The binder covers a stretch of β-sheet on a type II toxin-antitoxin system RelE/ParE family toxin from Balneolaceae, along with neighbouring loops and the start of a helix. This surface mixes hydrophobic side chains with polar and charged ones.

Target sequence, possibly one domain of the protein: MKLILFTGAAREDYQEAKKWYSEIDQHLGEHFESSIDHALRRVLENPVQFPIVSGDTRKALVRRFPFSVFYIIDEFNIVITAILHHRRNPKHQNR

Starting nanobody: DVQLQASGGGSVQAGGSLRLSCVASQNIFIFLFMGWYRQVPGSQRERVALIVDDSTYYAGSVEGRFTISRDNAKNSIYLQMNNLKPEDSAVYYCRALRDSGYWGQGTQVTVSS

Predicted structure:
Amino acid sequence: MKLILFTGAAREDYQEAKKWYSEIDQHLGEHFESSIDHALRRVLENPVQFPIVSGDTRKALVRRFPFSVFYIIDEFNIVITAILHHRRNPKHQNR
Amino acid sequence: DVQLQASGGGSVQAGGSLRLSCVASQNIFIFLFMGWYRQVPGSQRERVALIVDDSTYYAGSVEGRFTISRDNAKNSIYLQMNNLKPEDSAVYYCRALRDSGYWGQGTQVTVSS
């Protein structure tokens, strides 16, 4: 079974987004967290189901939120490289 | 291409310590992660410790006993192994991920009871 790893940038992306939704409404922050967990479970179940968008980086949509999880597949790991809002500048998606 | 050179293996009594080193042929900041895996004959390689930016990940069996570290100036990562147990005996491999996974040659660690 592959291990989910977060880059430093991806960890910051997650915490920032969760904080933003939680400050609006605590339940919205919890729902955001649950939707991220759902996306990660789908990635673990079938890592190749989501399209490559740049180099080897794949993009999985987060249900009900305007966010995507960006990741790379490794033999032993799934590396989450970013969690970005859909309206963000495309060059932020290349980090 | 990327070359990884692991060293520091050897024989030690249970309870002892060893420090493994892995030197990369390129600047290690280019890797998404680096880490250590180990293998006993007849088994799959298992994850021991990974370093991803400022975060570390450890196998449950080694947590609290092993410490992974990085020295960017020396293009190296290290594995400090304390309180070694016979079940830690294995060939230890350095690994780095960039566009693909790169493996060093193994270094044997043998822990006698």

All structures and binding effects here are computed and would need confirming by experiment. Numbering is sequential along each chain, with no antibody scheme.

Initially, the binder's Phe33 in CDR1 and Leu50, Val52 and Tyr57 in CDR2 gather around target Leu5. Framework residues Tyr37, Arg47 and Trp103 meet the target loop carrying Phe76 and Asn77, while Arg95 and Leu97 in CDR3 engage target Asp74. Mutations are always in the binder, and each variant is compared with the reference, the best design so far.

With V52G+D54G+Y57F in CDR2, computed binding goes up. Gly52 gives up valine's contact with target Leu5, and Gly54 grazes target Arg11. Phe57 still rests on target Leu3 but loses Leu5 and the hydrogen bond to the Phe6 backbone. Binder Phe33 trades target Asp74 and Asn77 for Phe6, and binder Asp53 loses its hydrogen bond to target Gly8. These mostly lost contacts do not explain the gain, though glycines may let the loop settle more comfortably. All three mutations enter the reference.

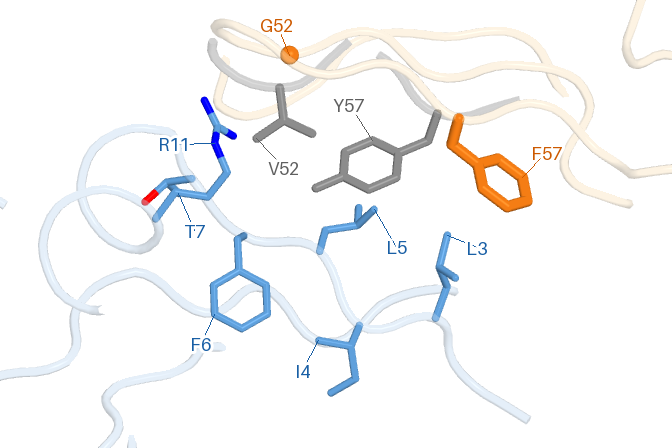
Y57F and V52G near target Leu3, Leu5 and Phe6, with old side chains gray, new ones orange and target residues blue. Here and below, any dashes link polar atoms that lie close in one sampled model; the text counts only contacts that most of the models share.

D53E+G54D+S55A is predicted to bind more weakly. In the reference, binder Asp53 makes a backbone hydrogen bond with target Arg11, whereas Glu53 finds no lasting partner. Ala55 only brushes Arg11, and the restored Asp54 lies near target Glu12. Repulsion between those two carboxylates may contribute.

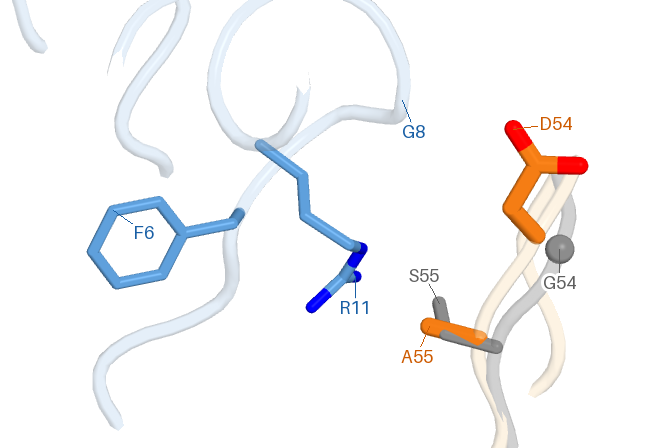
G54D and S55A beside target Phe6, Gly8 and Arg11.

F57D+L97G makes the modelled interaction much weaker, and the binder can no longer be placed reliably. Aspartate replaces the ring that covered target Leu3, and glycine removes the side chain lying against target Asp74. A charge facing a hydrophobic surface and a gap under CDR3 could each be costly.

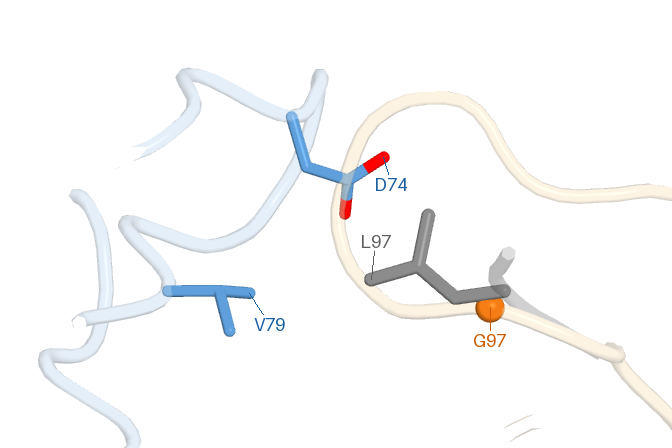
L97G, laid onto the reference pose, with target Asp74 and Val79.

D53E+S55T is predicted to be neutral. Glu53 exchanges the hydrogen bond to target Arg11 for a backbone-to-backbone one with Gly8, while Thr55 bonds to Arg11, which serine only grazed. This polar edge seems to accept alternative arrangements, and the reference stays.

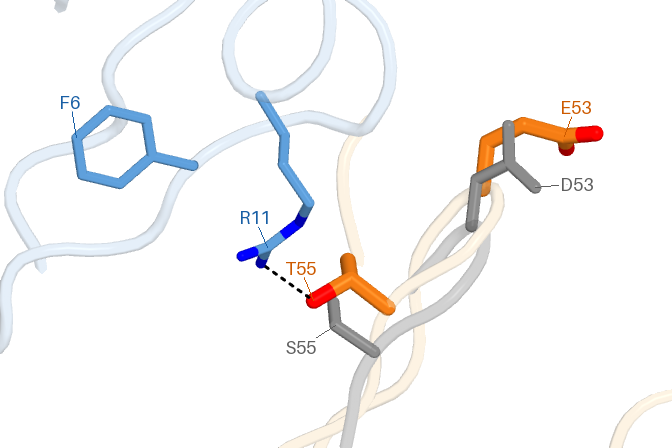
S55T and D53E alongside target Phe6 and Arg11.

Computed binding falls sharply with F33H+R95K+L97F, leaving the binding geometry uncertain. Histidine is smaller and more polar than the phenylalanine that covered target Leu5 and Phe6. Lysine keeps the charge that binder Arg95 offered target Asp74, but lacks its flat guanidinium group. Phenylalanine adds bulk at 97, and the three effects cannot be separated.

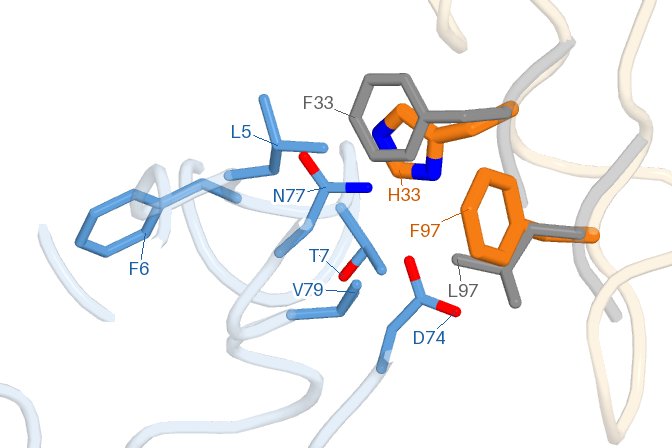
L97F and F33H, overlaid on the reference pose, near target Leu5, Phe6 and Asp74.

G54N leaves computed binding essentially unchanged. Asn54 makes a backbone hydrogen bond with target Arg11, which glycine scarcely reached. An exposed hydrogen bond competes with water, which may be why it adds little. Gly54 is kept.

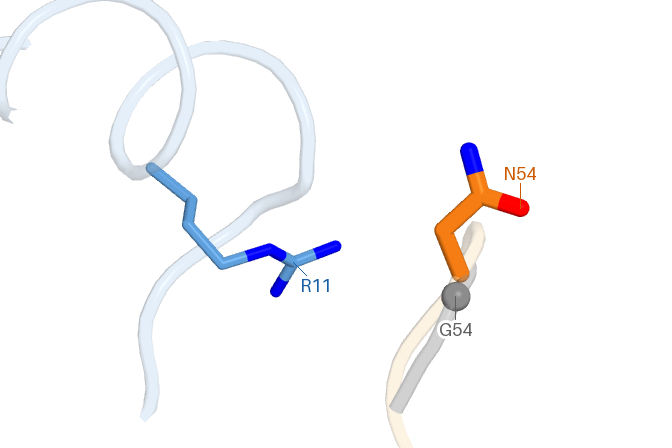
G54N next to target Arg11.

F33W+F57E+L97I is predicted to be strongly deleterious, with no dependable model of the complex. Tryptophan enlarges the ring over target Leu5 and Phe6, glutamate puts a charge where phenylalanine met Leu3, and isoleucine shifts the branch point of the side chain beside Asp74. Crowding or an ill-placed charge could be responsible.

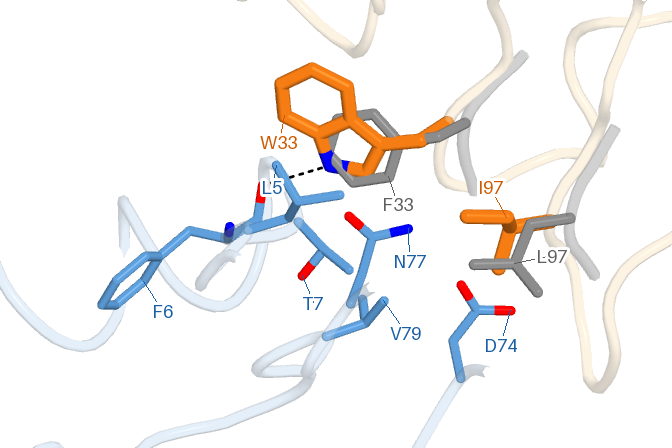
F33W and L97I with target Leu5, Phe6, Asp74 and Val79.

For F57L+R98T, the modelled interaction gets much weaker. Leu57 still contacts target Leu3, and Thr98 skims target Ile72, where arginine had no consistent partner. Binder Asp99 now sits close to target Asp56. That pairing of like charges may hurt, as may the loss of a broad aromatic face at 57.

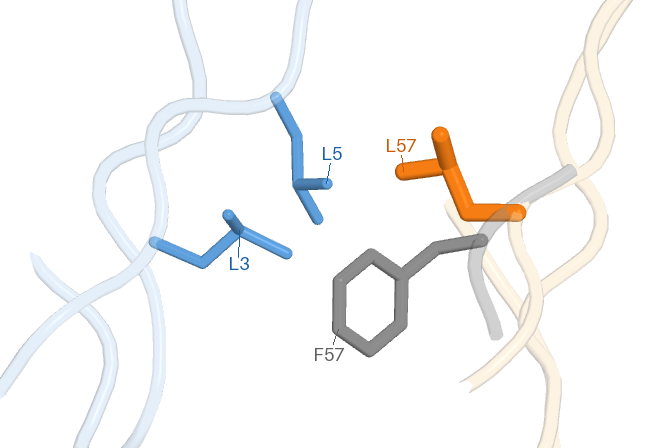
F57L against target Leu3 and Leu5.

F33L+R95Y is predicted to bind far more weakly, and no trustworthy arrangement emerges. Leucine offers less surface than phenylalanine to target Leu5 and Phe6, and tyrosine cannot reproduce arginine's salt bridge with target Asp74.

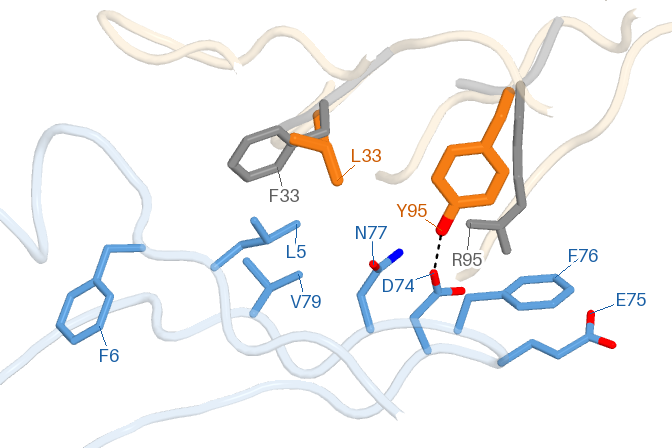
R95Y and F33L among target Leu5, Phe6, Asp74 and Phe76.

R95I alone sends computed binding steeply down and leaves the binder's placement unresolved. Binder Arg95 both pairs with target Asp74 and lies against Phe76. A short, uncharged isoleucine cannot supply the salt bridge and may not reach the ring. Being a single mutation, it shows that the prediction depends on this position.

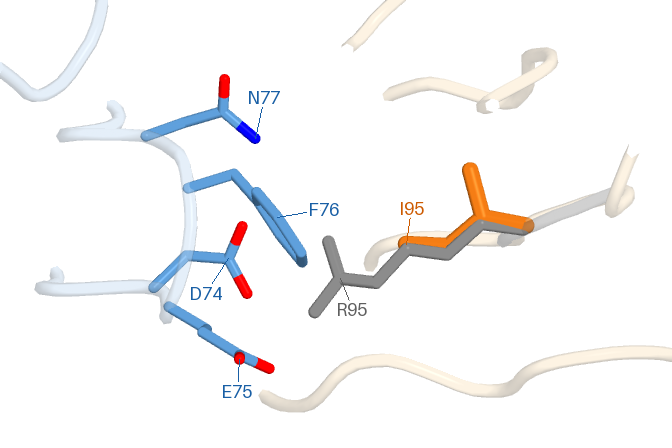
R95I, superimposed on the reference pose, near target Asp74 and Phe76.

G54Y+L97K+D99H is predicted to be highly deleterious, and the model settles on no clear complex. Tyrosine adds bulk near target Arg11, and histidine replaces an aspartate that just reached target Asp56. Lys97 might look like a natural partner for target Asp74, but any such attraction fails to rescue this combination.

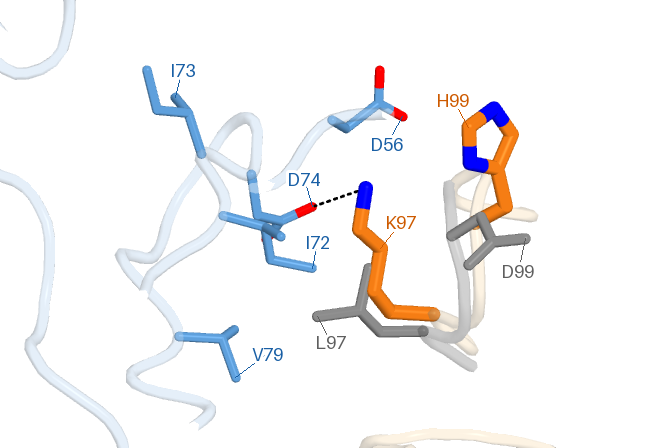
L97K and D99H with target Asp56, Ile72 and Asp74.

With L97H, computed binding drops a long way and the binder's orientation becomes unreliable. Although leucine's neighbour is the acidic target Asp74, a polar ring is a poor substitute. The fit here probably depends on leucine's shape and nonpolar surface.

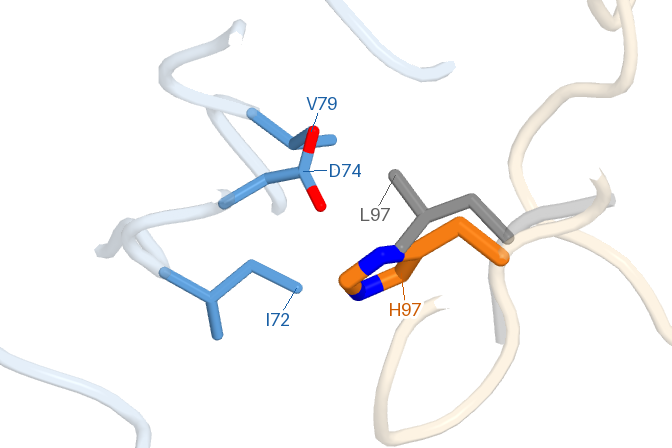
L97H beside target Ile72, Asp74 and Val79.

The modelled interaction is much weaker for D53H+G54W. His53 loses the backbone hydrogen bond with target Arg11, while Trp54 leans on target Gly8. The new contact evidently does not compensate, perhaps because two rings fit poorly in a turn beside the helix.

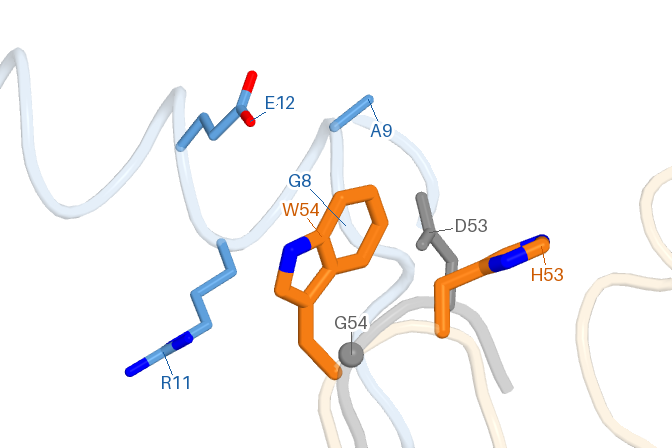
G54W and D53H near target Gly8, Arg11 and Glu12.

L32G in CDR1 is predicted to bind much more weakly, with no convincing placement on the target. Leucine makes only glancing contact with target Thr7, Ile72 and Val79, so the size of the loss is notable. Glycine may both leave a hollow and loosen the loop that presents binder Phe33.

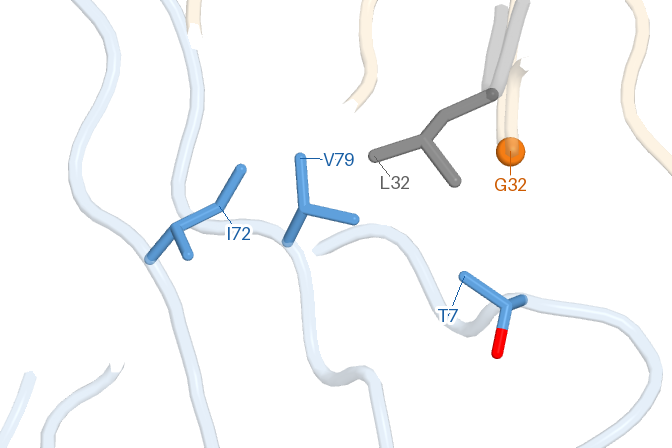
L32G facing target Thr7, Ile72 and Val79.

L32Y is predicted to be beneficial. Tyrosine turns those light touches into firm packing against target Thr7, Ile72 and Val79, and extends to Thr81. Its ring probably fills space that leucine left open, and its polar tip suits a patch bordered by threonines. The gain belongs to this one mutation, which joins the reference.

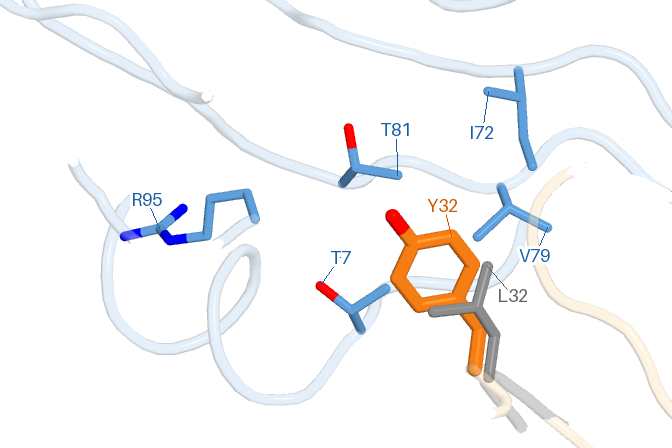
L32Y with target Thr7, Ile72, Val79 and Thr81.

L50A+S55T+R98K lowers computed binding greatly. Ala50 no longer reaches target Leu5, Thr55 hydrogen-bonds to target Arg11, and Lys98 brushes target Ile72 much as arginine did. Since S55T was part of a neutral variant and residue 98 is peripheral, uncovering Leu5 is the likeliest cause, though it is not isolated.

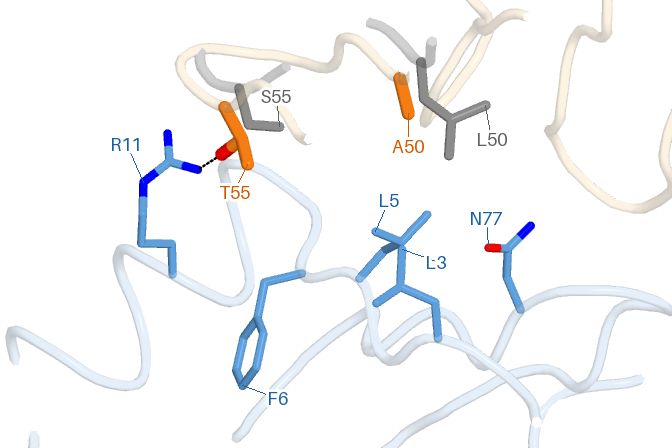
L50A and S55T near target Leu3, Leu5 and Arg11.

F57W+D99N is predicted to bind more tightly. Trp57 rests on target Leu3 as phenylalanine did, and Asn99 keeps aspartate's faint contacts with target Asp56 and Ile72. With the partners unchanged, the gain may come from a larger ring over Leu3, from removing a negative charge near Asp56, or both. Both mutations are carried forward.

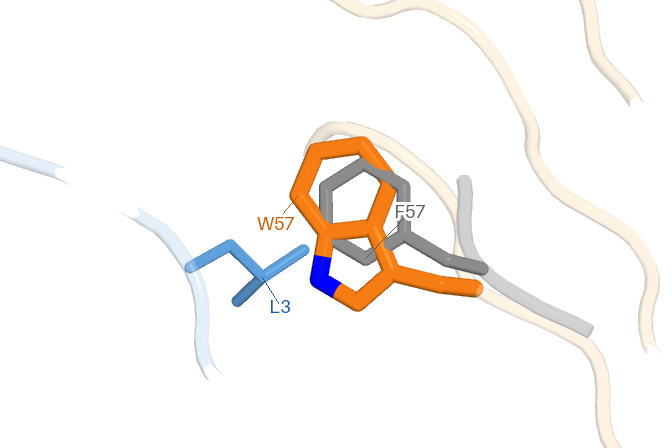
F57W against target Leu3.

This variant is the best overall, differing from the start by L32Y+V52G+D54G+Y57W+D99N. Its computed binding is far stronger than the starting design's, and its interface is modelled with confidence.

Final sequence: DVQLQASGGGSVQAGGSLRLSCVASQNIFIFYFMGWYRQVPGSQRERVALIGDGSTWYAGSVEGRFTISRDNAKNSIYLQMNNLKPEDSAVYYCRALRNSGYWGQGTQVTVSS

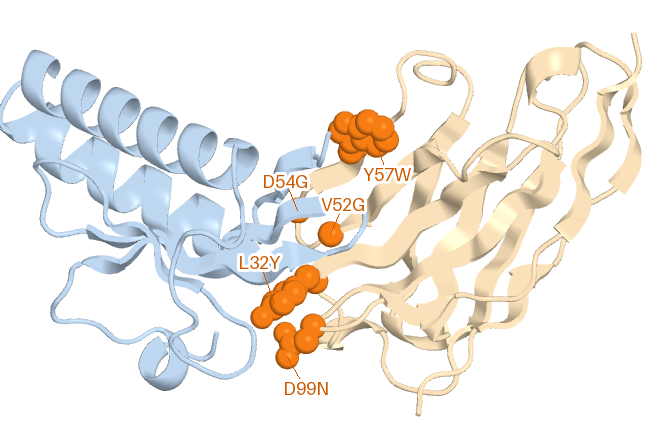
The whole final complex, with the target pale blue, the binder pale orange and side chains that differ from the start as orange spheres.

The predictions favor a binder that covers the target's sheet with well-fitted hydrophobic side chains. They support tyrosine at binder position 32 over target Thr7, Ile72, Val79 and Thr81, and an aromatic ring at 57 over Leu3, with tryptophan in the best design. Binder Phe33 and Leu50 cover target Leu5 and are best retained, although they were only changed in combinations. At target Asp74, single mutations argue for keeping both binder Arg95, with its salt bridge, and the nonpolar Leu97. Framework Tyr37, Arg47 and Trp103 hold the target's Phe76 loop but were never varied.

Near target Arg11, the predictions accept glycine or asparagine at binder 54 and some polar swaps at 53 and 55, without rewarding extra hydrogen bonds. They disfavor shrinking residue 32 to glycine and, on the evidence of combined mutations, truncating 50, putting charge at 57, adding bulky rings at 53 or 54, and placing acidic side chains near target Glu12 or Asp56.